Shaping a nanobody against a bacterial peptidase domain protein

The starting design was a 117-residue nanobody that had no reliably predicted way of sitting on its target, a bacterial Peptidase S24/S26A/S26B/S26C domain-containing protein. All structures and binding outcomes described here were computed rather than measured.

Target sequence: MARSGENFALRVKGESMRDDGILPGDIVIVHKQSTARNGQTVLALVNQEATIKKYYRKAARIELHPANTEMKPIIVTPKDDFQIQGIVIGLIRHCE

Starting nanobody: QVQLVESGGGLVQPGGSLRLSCAASRSISSILLSGWYRQAPGKERESVASHNYISNIYYADSVKGRFTISRDNAKNTVYLQMNSLKPEDTAVYYCTTLTFLDNERSWGQGTQVTVSS

Predicted complex (target, then binder):
């Protein structure tokens, strides 16, 4: 589950990663790092708002894609403050 | 969850300085993001400065070089040093945090900053 380096946990609030099996109330485990590769699920701050999305760097911009066909990608422009906080590497779900 | 209490606002002349403080009810070392927003009359609330978990600091273009955000983890306090204040800095300033685990954003009640000649 953990890579070397610092990891932290965050409760999922939204539906944006639903189709990847990440549901509201789940705890994601995030490996602290400031960069990502295409297709990785990241925890990012966009204009000081947290989001969990799939990361894609395109030629002129970064796109943050939900895993939810009912939601739209966030298109990150040069005017936006965008900071990757880490990569989602695990999931904890309470099951009863 | 996290209770936030701002202080340090007031009335100041242009060119003056103020230091805002935001005391948090629990450790700020467990915080993904801490920062300051402001809202002037008739305008939308805007981000002013923030400090995130990977130690990056954000400043709005309008305050760069004049404002400095800092933290004192031992006191669970976030500071905003505001120098070279201008009338357009007049606003209610709000402290905000986003915590790990709970993924909860908290807001203070706000402190008024008024810059007038």
């Amino acid at each position: 589950m953990a890579r070397s380096g610092e990891n932290f946990a965050l409760r999922v609030k939204g539906e944006s990663m639903r189709d990847d099996g990440i549901l509201p109330g789940d705890i994601v485990i995030v490996h602290k790092q400031s960069t990502a590769r295409n297709g990785q699920t990241v925890l990012a701050l966009v204009n000081q708002e947290a989001t969990i999305k799939k990361y894609y760097r395109k030629a002129a911009r970064i796109e943050l894609h939900p895993a939810n066909t009912e939601m739209k990608p966030i298109i990150v422009t040069p005017k936006d403050d965008f900071q990757i906080q880490g990569i989602v590497i695990g999931l904890i779900r309470h099951c009863e | 969850q996290v209770q936030l209490v701002e202080s340090g606002g007031g009335l100041v002349q242009p060119g003056g300085s103020l230091r805002l403080s935001c005391a948090a009810s629990r450790s700020i070392s467990s915080i993904l993001l801490s920062g300051w927003y402001r809202q002037a009359p008739g305008k939308e609330r805007e981000s002013v400065a923030s400090h995130n978990y990977i130690s990056n600091i954000y400043y709005a273009d309008s305050v760069k070089g004049r404002f400095t955000i800092s933290r004192d983890n031992a006191k669970n306090t976030v500071y905003l040093q505001m120098n070279s204040l201008k009338p357009e800095d007049t606003a209610v300033y709000y402290c905000t945090t986003l915590t790990f685990l709970d993924n909860e954003r908290s807001w203070g009640q706000g402190t008024q900053v008024t810059v007038s000649s």

Residues are numbered sequentially along each chain, not by an antibody scheme. Each variant was made from the best design so far, called the reference, and compared with it.

For the E104→D variant, predicted binding deteriorated. The mutation shortened an acidic side chain in CDR3, the third binding loop, while keeping its charge. Neither design had a dependable placement, so contacts could not explain the loss.

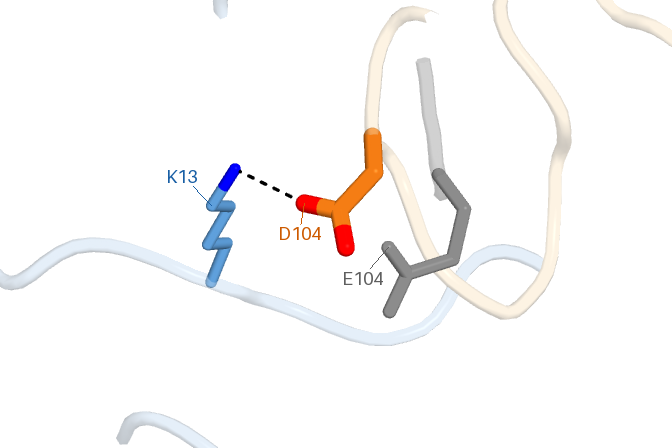
E104→D near target K13, with the old side chain gray, the new one orange and target residues blue. These views use one predicted model apiece and draw its polar contacts as dashes; the text goes by what most predictions agree on, which may be fewer bonds.

The computed binding call for N52→S, in CDR2, was essentially no change. The smaller serine formed a hydrogen bond to target Q85, but this brought no clear advantage, and the mutation was not kept.

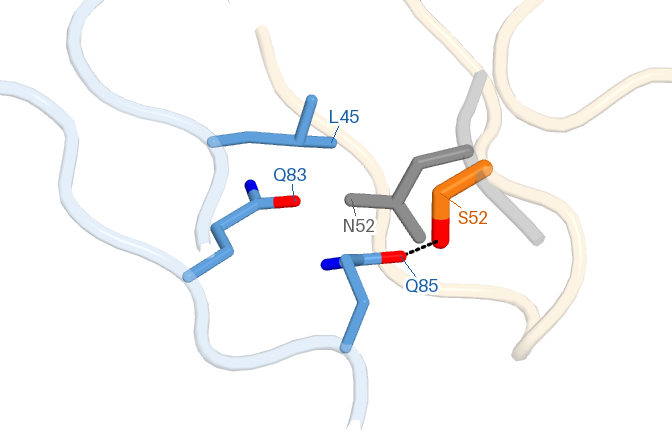
N52→S with target L45, Q83 and Q85.

The predicted outcome of L32→K + Y58→R was a loss. Positive charges replaced a hydrophobic side chain in CDR1 and an aromatic one in CDR2. The nanobody still found no settled position, leaving the cause unclear.

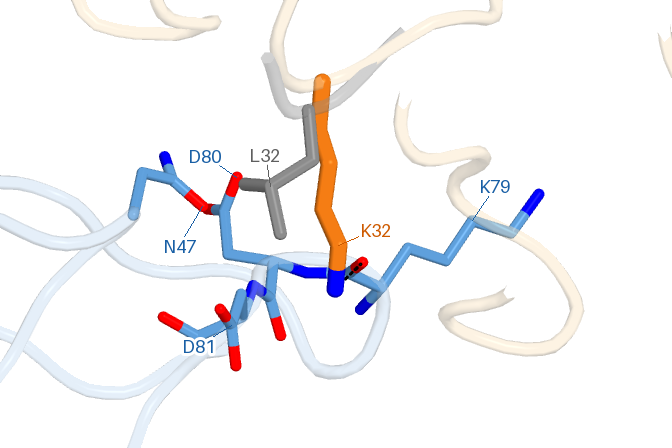
L32→K near target N47, K79, D80 and D81, with the old binder laid onto the new pose.

With N103→S + R105→A in place, the target was predicted to be engaged worse than by the reference. Both CDR3 side chains became smaller and a positive charge disappeared, but there were no trustworthy contacts to interpret.

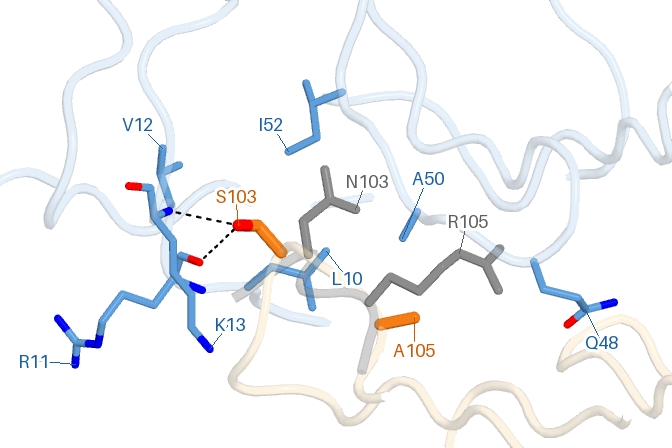
N103→S + R105→A near target L10, K13, Q48 and A50, with the old binder laid onto the new pose.

Modelled binding after L32→F + N56→F deteriorated. Aromatic rings in CDR1 and CDR2 offered more hydrophobic surface, yet did not establish a defined interface.

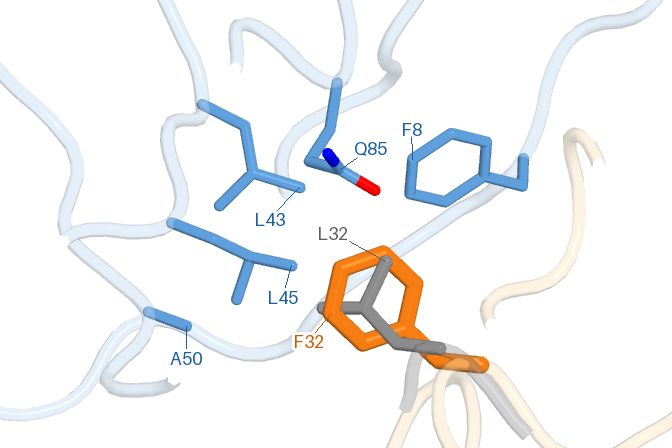
L32→F with target F8, L43, L45, A50 and Q85.

The mutation N52→Y received a prediction of weakened binding. A bulky ring fared worse where serine had been tolerated, which might reflect limited room, although the placement was too uncertain to confirm this. The starting design remained the reference.

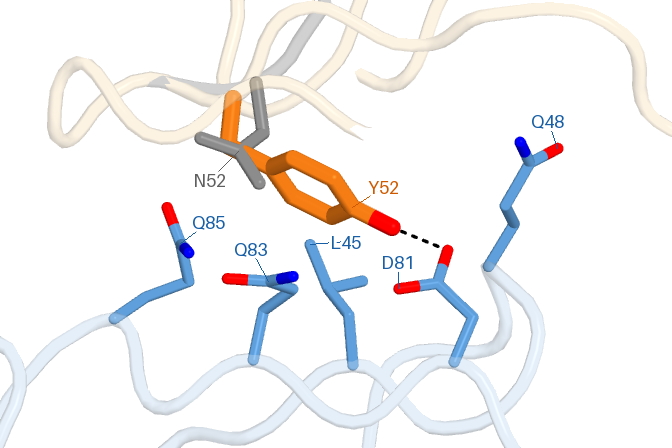
N52→Y with target L45, Q48, Q83 and Q85.

For the N103→L variant, predicted binding improved greatly. The nanobody now took a defined position, with L103 of CDR3 resting against target L10 and A50. Leucine is close to asparagine in size but has no amide needing hydrogen bonds when buried, so it probably suited this nonpolar patch on the target's strands much better. This variant became the reference.

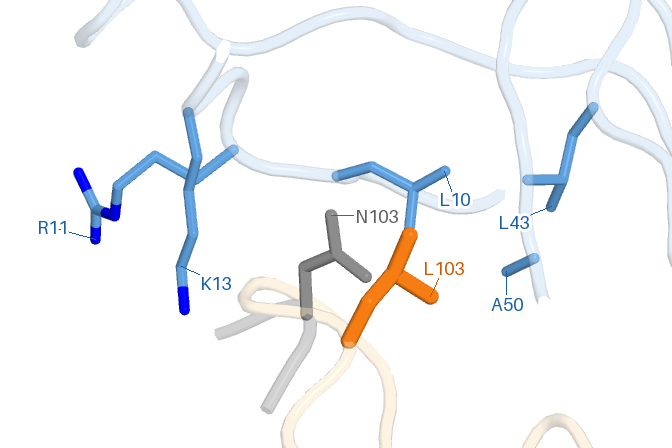
N103→L with target L10, L43 and A50.

The computed call for L101→F + E104→D, both in CDR3, was a loss. L101 had lain against target A9, L10, R11 and I27. Phenylalanine gave up L10 but retained the others, along with a backbone hydrogen bond to R11. D104 formed a salt bridge with target K13, where E104 had lacked a steady partner, while binder D102 lost contact with target R11. The new charge pair was evidently not enough, and both mutations were set aside.

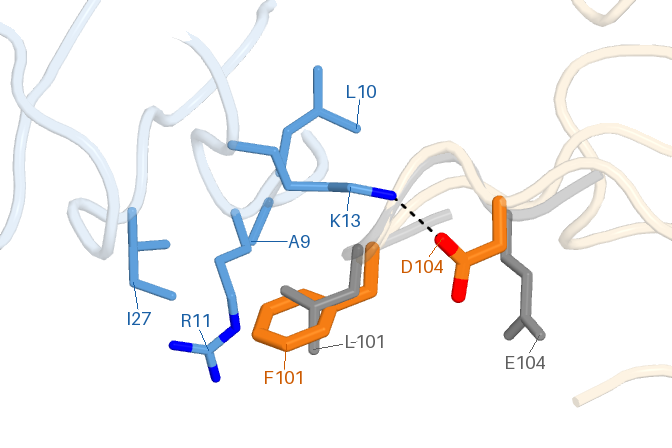
L101→F + E104→D with target A9, L10, R11, K13 and I27.

The predicted outcome of L32→Y + I54→M was a large loss. In CDR1, tyrosine exchanged leucine's contact with target L43 for one with F8, and added a hydrogen bond to target Q85. In CDR2, methionine left target S34, reached F8 and made a backbone hydrogen bond to target K32. Framework residues W36 and Y37 gained contacts around target N47 and Q48, but binder N52 parted from target L45 and Q85, and binder Y53 lost its backbone bond to target K32. The longer side chains may have shifted the nanobody into a poorer fit.

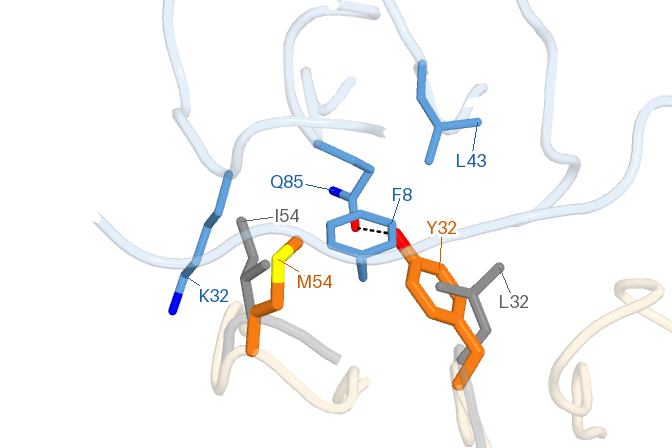
L32→Y + I54→M near target F8, K32, L43 and Q85, with the old binder laid onto the new pose.

With F100→Y in place, modelled engagement was far worse than for the reference. F100 in CDR3 had nestled against target F8 and L10, and adding a hydroxyl left the nanobody without a reliable placement. This hydrophobic site probably could not accommodate the extra polarity or length.

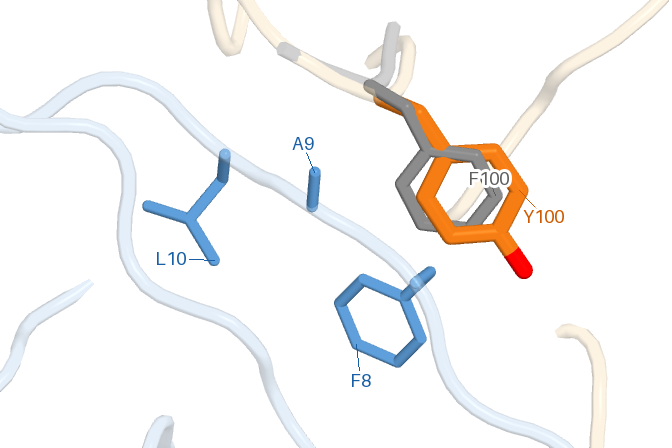
F100→Y with target F8, A9 and L10.

Predicted binding after Y58→K remained comparable. The CDR2 tyrosine had touched target Q48 and D81, and lysine kept only D81, with no salt bridge despite their opposite charges. New contacts from binder Y37 to target Q48 and from binder L32 to target L45 may have compensated. The reference kept its tyrosine.

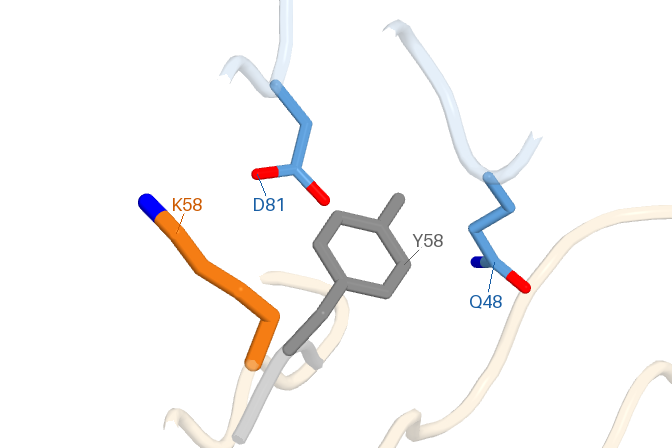
Y58→K with target Q48 and D81.

The pair F100→L + L101→F received a prediction of improved binding. The smaller L100 held target F8 but released L10, while F101 preserved its predecessor's contacts with target A9, L10, R11 and I27, including the backbone bond. Binder N52 gained a hydrogen bond to target Q83 and binder L103 a backbone bond to target K13, although binder D102 left target R11. Since F101 had also appeared in a losing variant, the benefit may have come from L100 or from how the neighbours fitted together. Both were carried into the new reference.

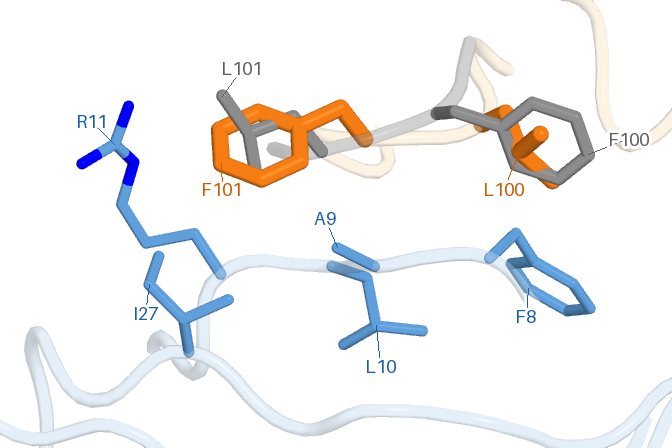
F100→L + L101→F with target F8, A9, L10, R11 and I27.

For the L33→V + Y53→I variant, binding was expected to deteriorate. The shorter V33 in CDR1 reached target L45 but no longer Q48. In CDR2, isoleucine retained contact with target F8 and the backbone bond to target K32, but lost tyrosine's packing against K32 and its hydrogen bonds to target E6 and Q85. Either mutation could have been costly, and neither was kept.

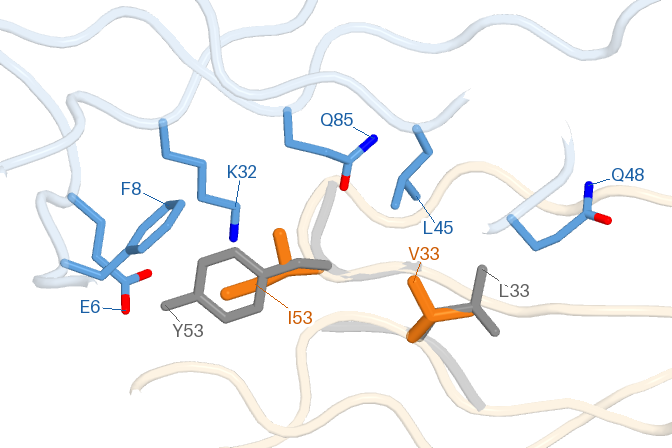
L33→V + Y53→I with target E6, F8, K32, L45, Q48 and Q85.

The computed call for Y53→D + L103→P was a large loss, and the defined interface vanished. Aspartate removed the ring beside target F8 and risked repelling target E6. Proline replaced the leucine that had met target L10 and A50, and would also constrain the loop and remove a backbone hydrogen bond donor. These plausible penalties could not be separated.

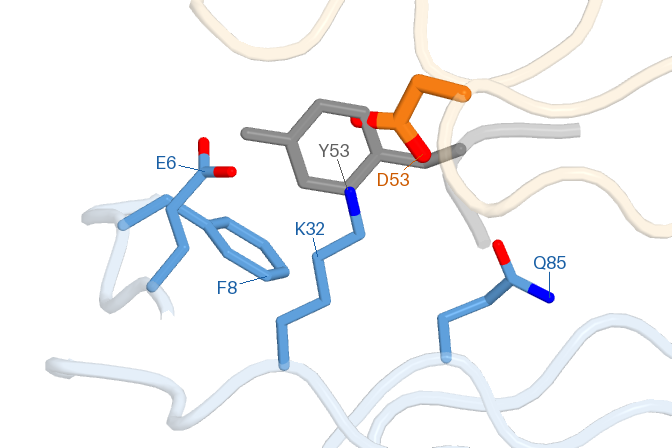
Y53→D near target E6, F8, K32 and Q85, with the variant laid onto the earlier design's pose.

The predicted outcome of I31→F + L98→I was a large improvement. In CDR3, L98 had only grazed target L45, Q48 and A50, whereas isoleucine, which branches closer to the backbone, settled against A50. Position 31 in CDR1 had no steady target contact before or after. Elsewhere, binder L103 reached target L43, framework S47 met target Q48, and binder I54 gained a backbone bond to target Q85, while binder F101 withdrew from target A9, L10 and I27. This suggested a reseating of the interface, to which either mutation might have contributed. The variant became the reference.

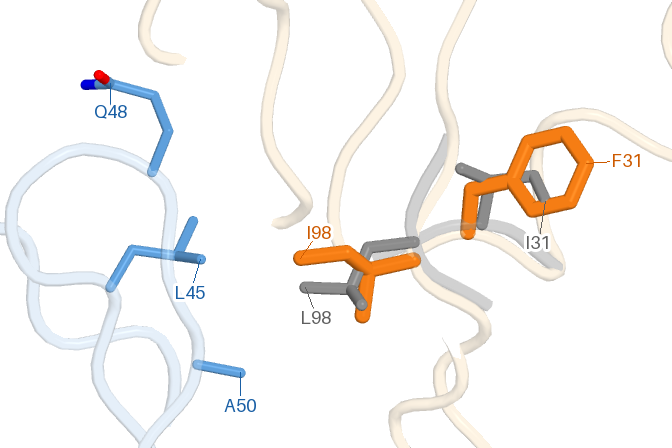
I31→F + L98→I with target L45, Q48 and A50.

With Y53→W + L100→V in place, predicted engagement was worse than for the reference. Tryptophan preserved the packing against target F8 and K32 and the backbone bonds, but lost the hydrogen bond to target E6. Binder I54 also lost its backbone bond to target Q85. Valine still touched target F8, so the missing bonds offered the simplest explanation, though its smaller size may also have mattered.

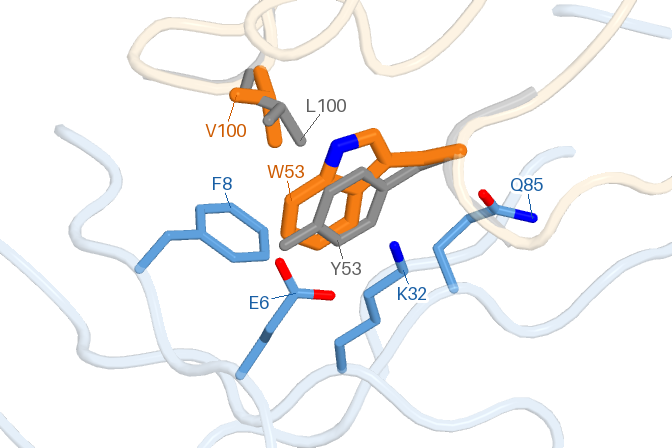
Y53→W + L100→V with target E6, F8, K32 and Q85.

The best design overall therefore carried I31→F + L98→I + F100→L + L101→F + N103→L. It had a confidently modelled interface and was predicted to bind far better than the starting design.

Final nanobody: QVQLVESGGGLVQPGGSLRLSCAASRSISSFLLSGWYRQAPGKERESVASHNYISNIYYADSVKGRFTISRDNAKNTVYLQMNSLKPEDTAVYYCTTITLFDLERSWGQGTQVTVSS

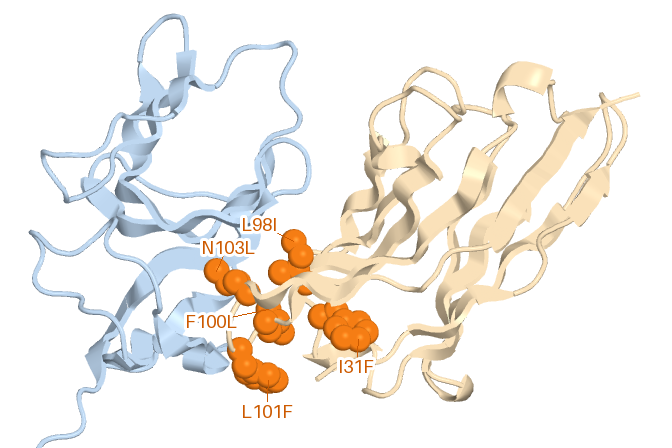
The final complex, with the target pale blue, the binder pale orange and side chains that differ from the start as orange spheres.

Against this target, the predictions favored aliphatic CDR3 side chains on the nonpolar strand surface. The clearest case was leucine at binder position 103, which finally lay against target L10, L43, A50 and I52. Binder I98 on target A50 and binder L100 on target F8 extended that patch, although each arrived with a second mutation. Polar contacts surrounded it: binder F101 paired its backbone with that of target R11, and binder E104 and R105 formed salt bridges with target K13 and E49, respectively.

In the other loops, the predictions favored keeping leucines at 32 and 33 against target L45, isoleucine at 54 beside target K32 and Q85, and tyrosine at 53, which offered both a ring for target F8 and a hydrogen bond for target E6. They disfavored tyrosine at 100 and, in the starting design, tyrosine at 52 or aspartate at 104. On the less direct evidence of paired mutations, they also argued against aromatic or charged residues at 32, proline at 103, and replacing the binder's Y53.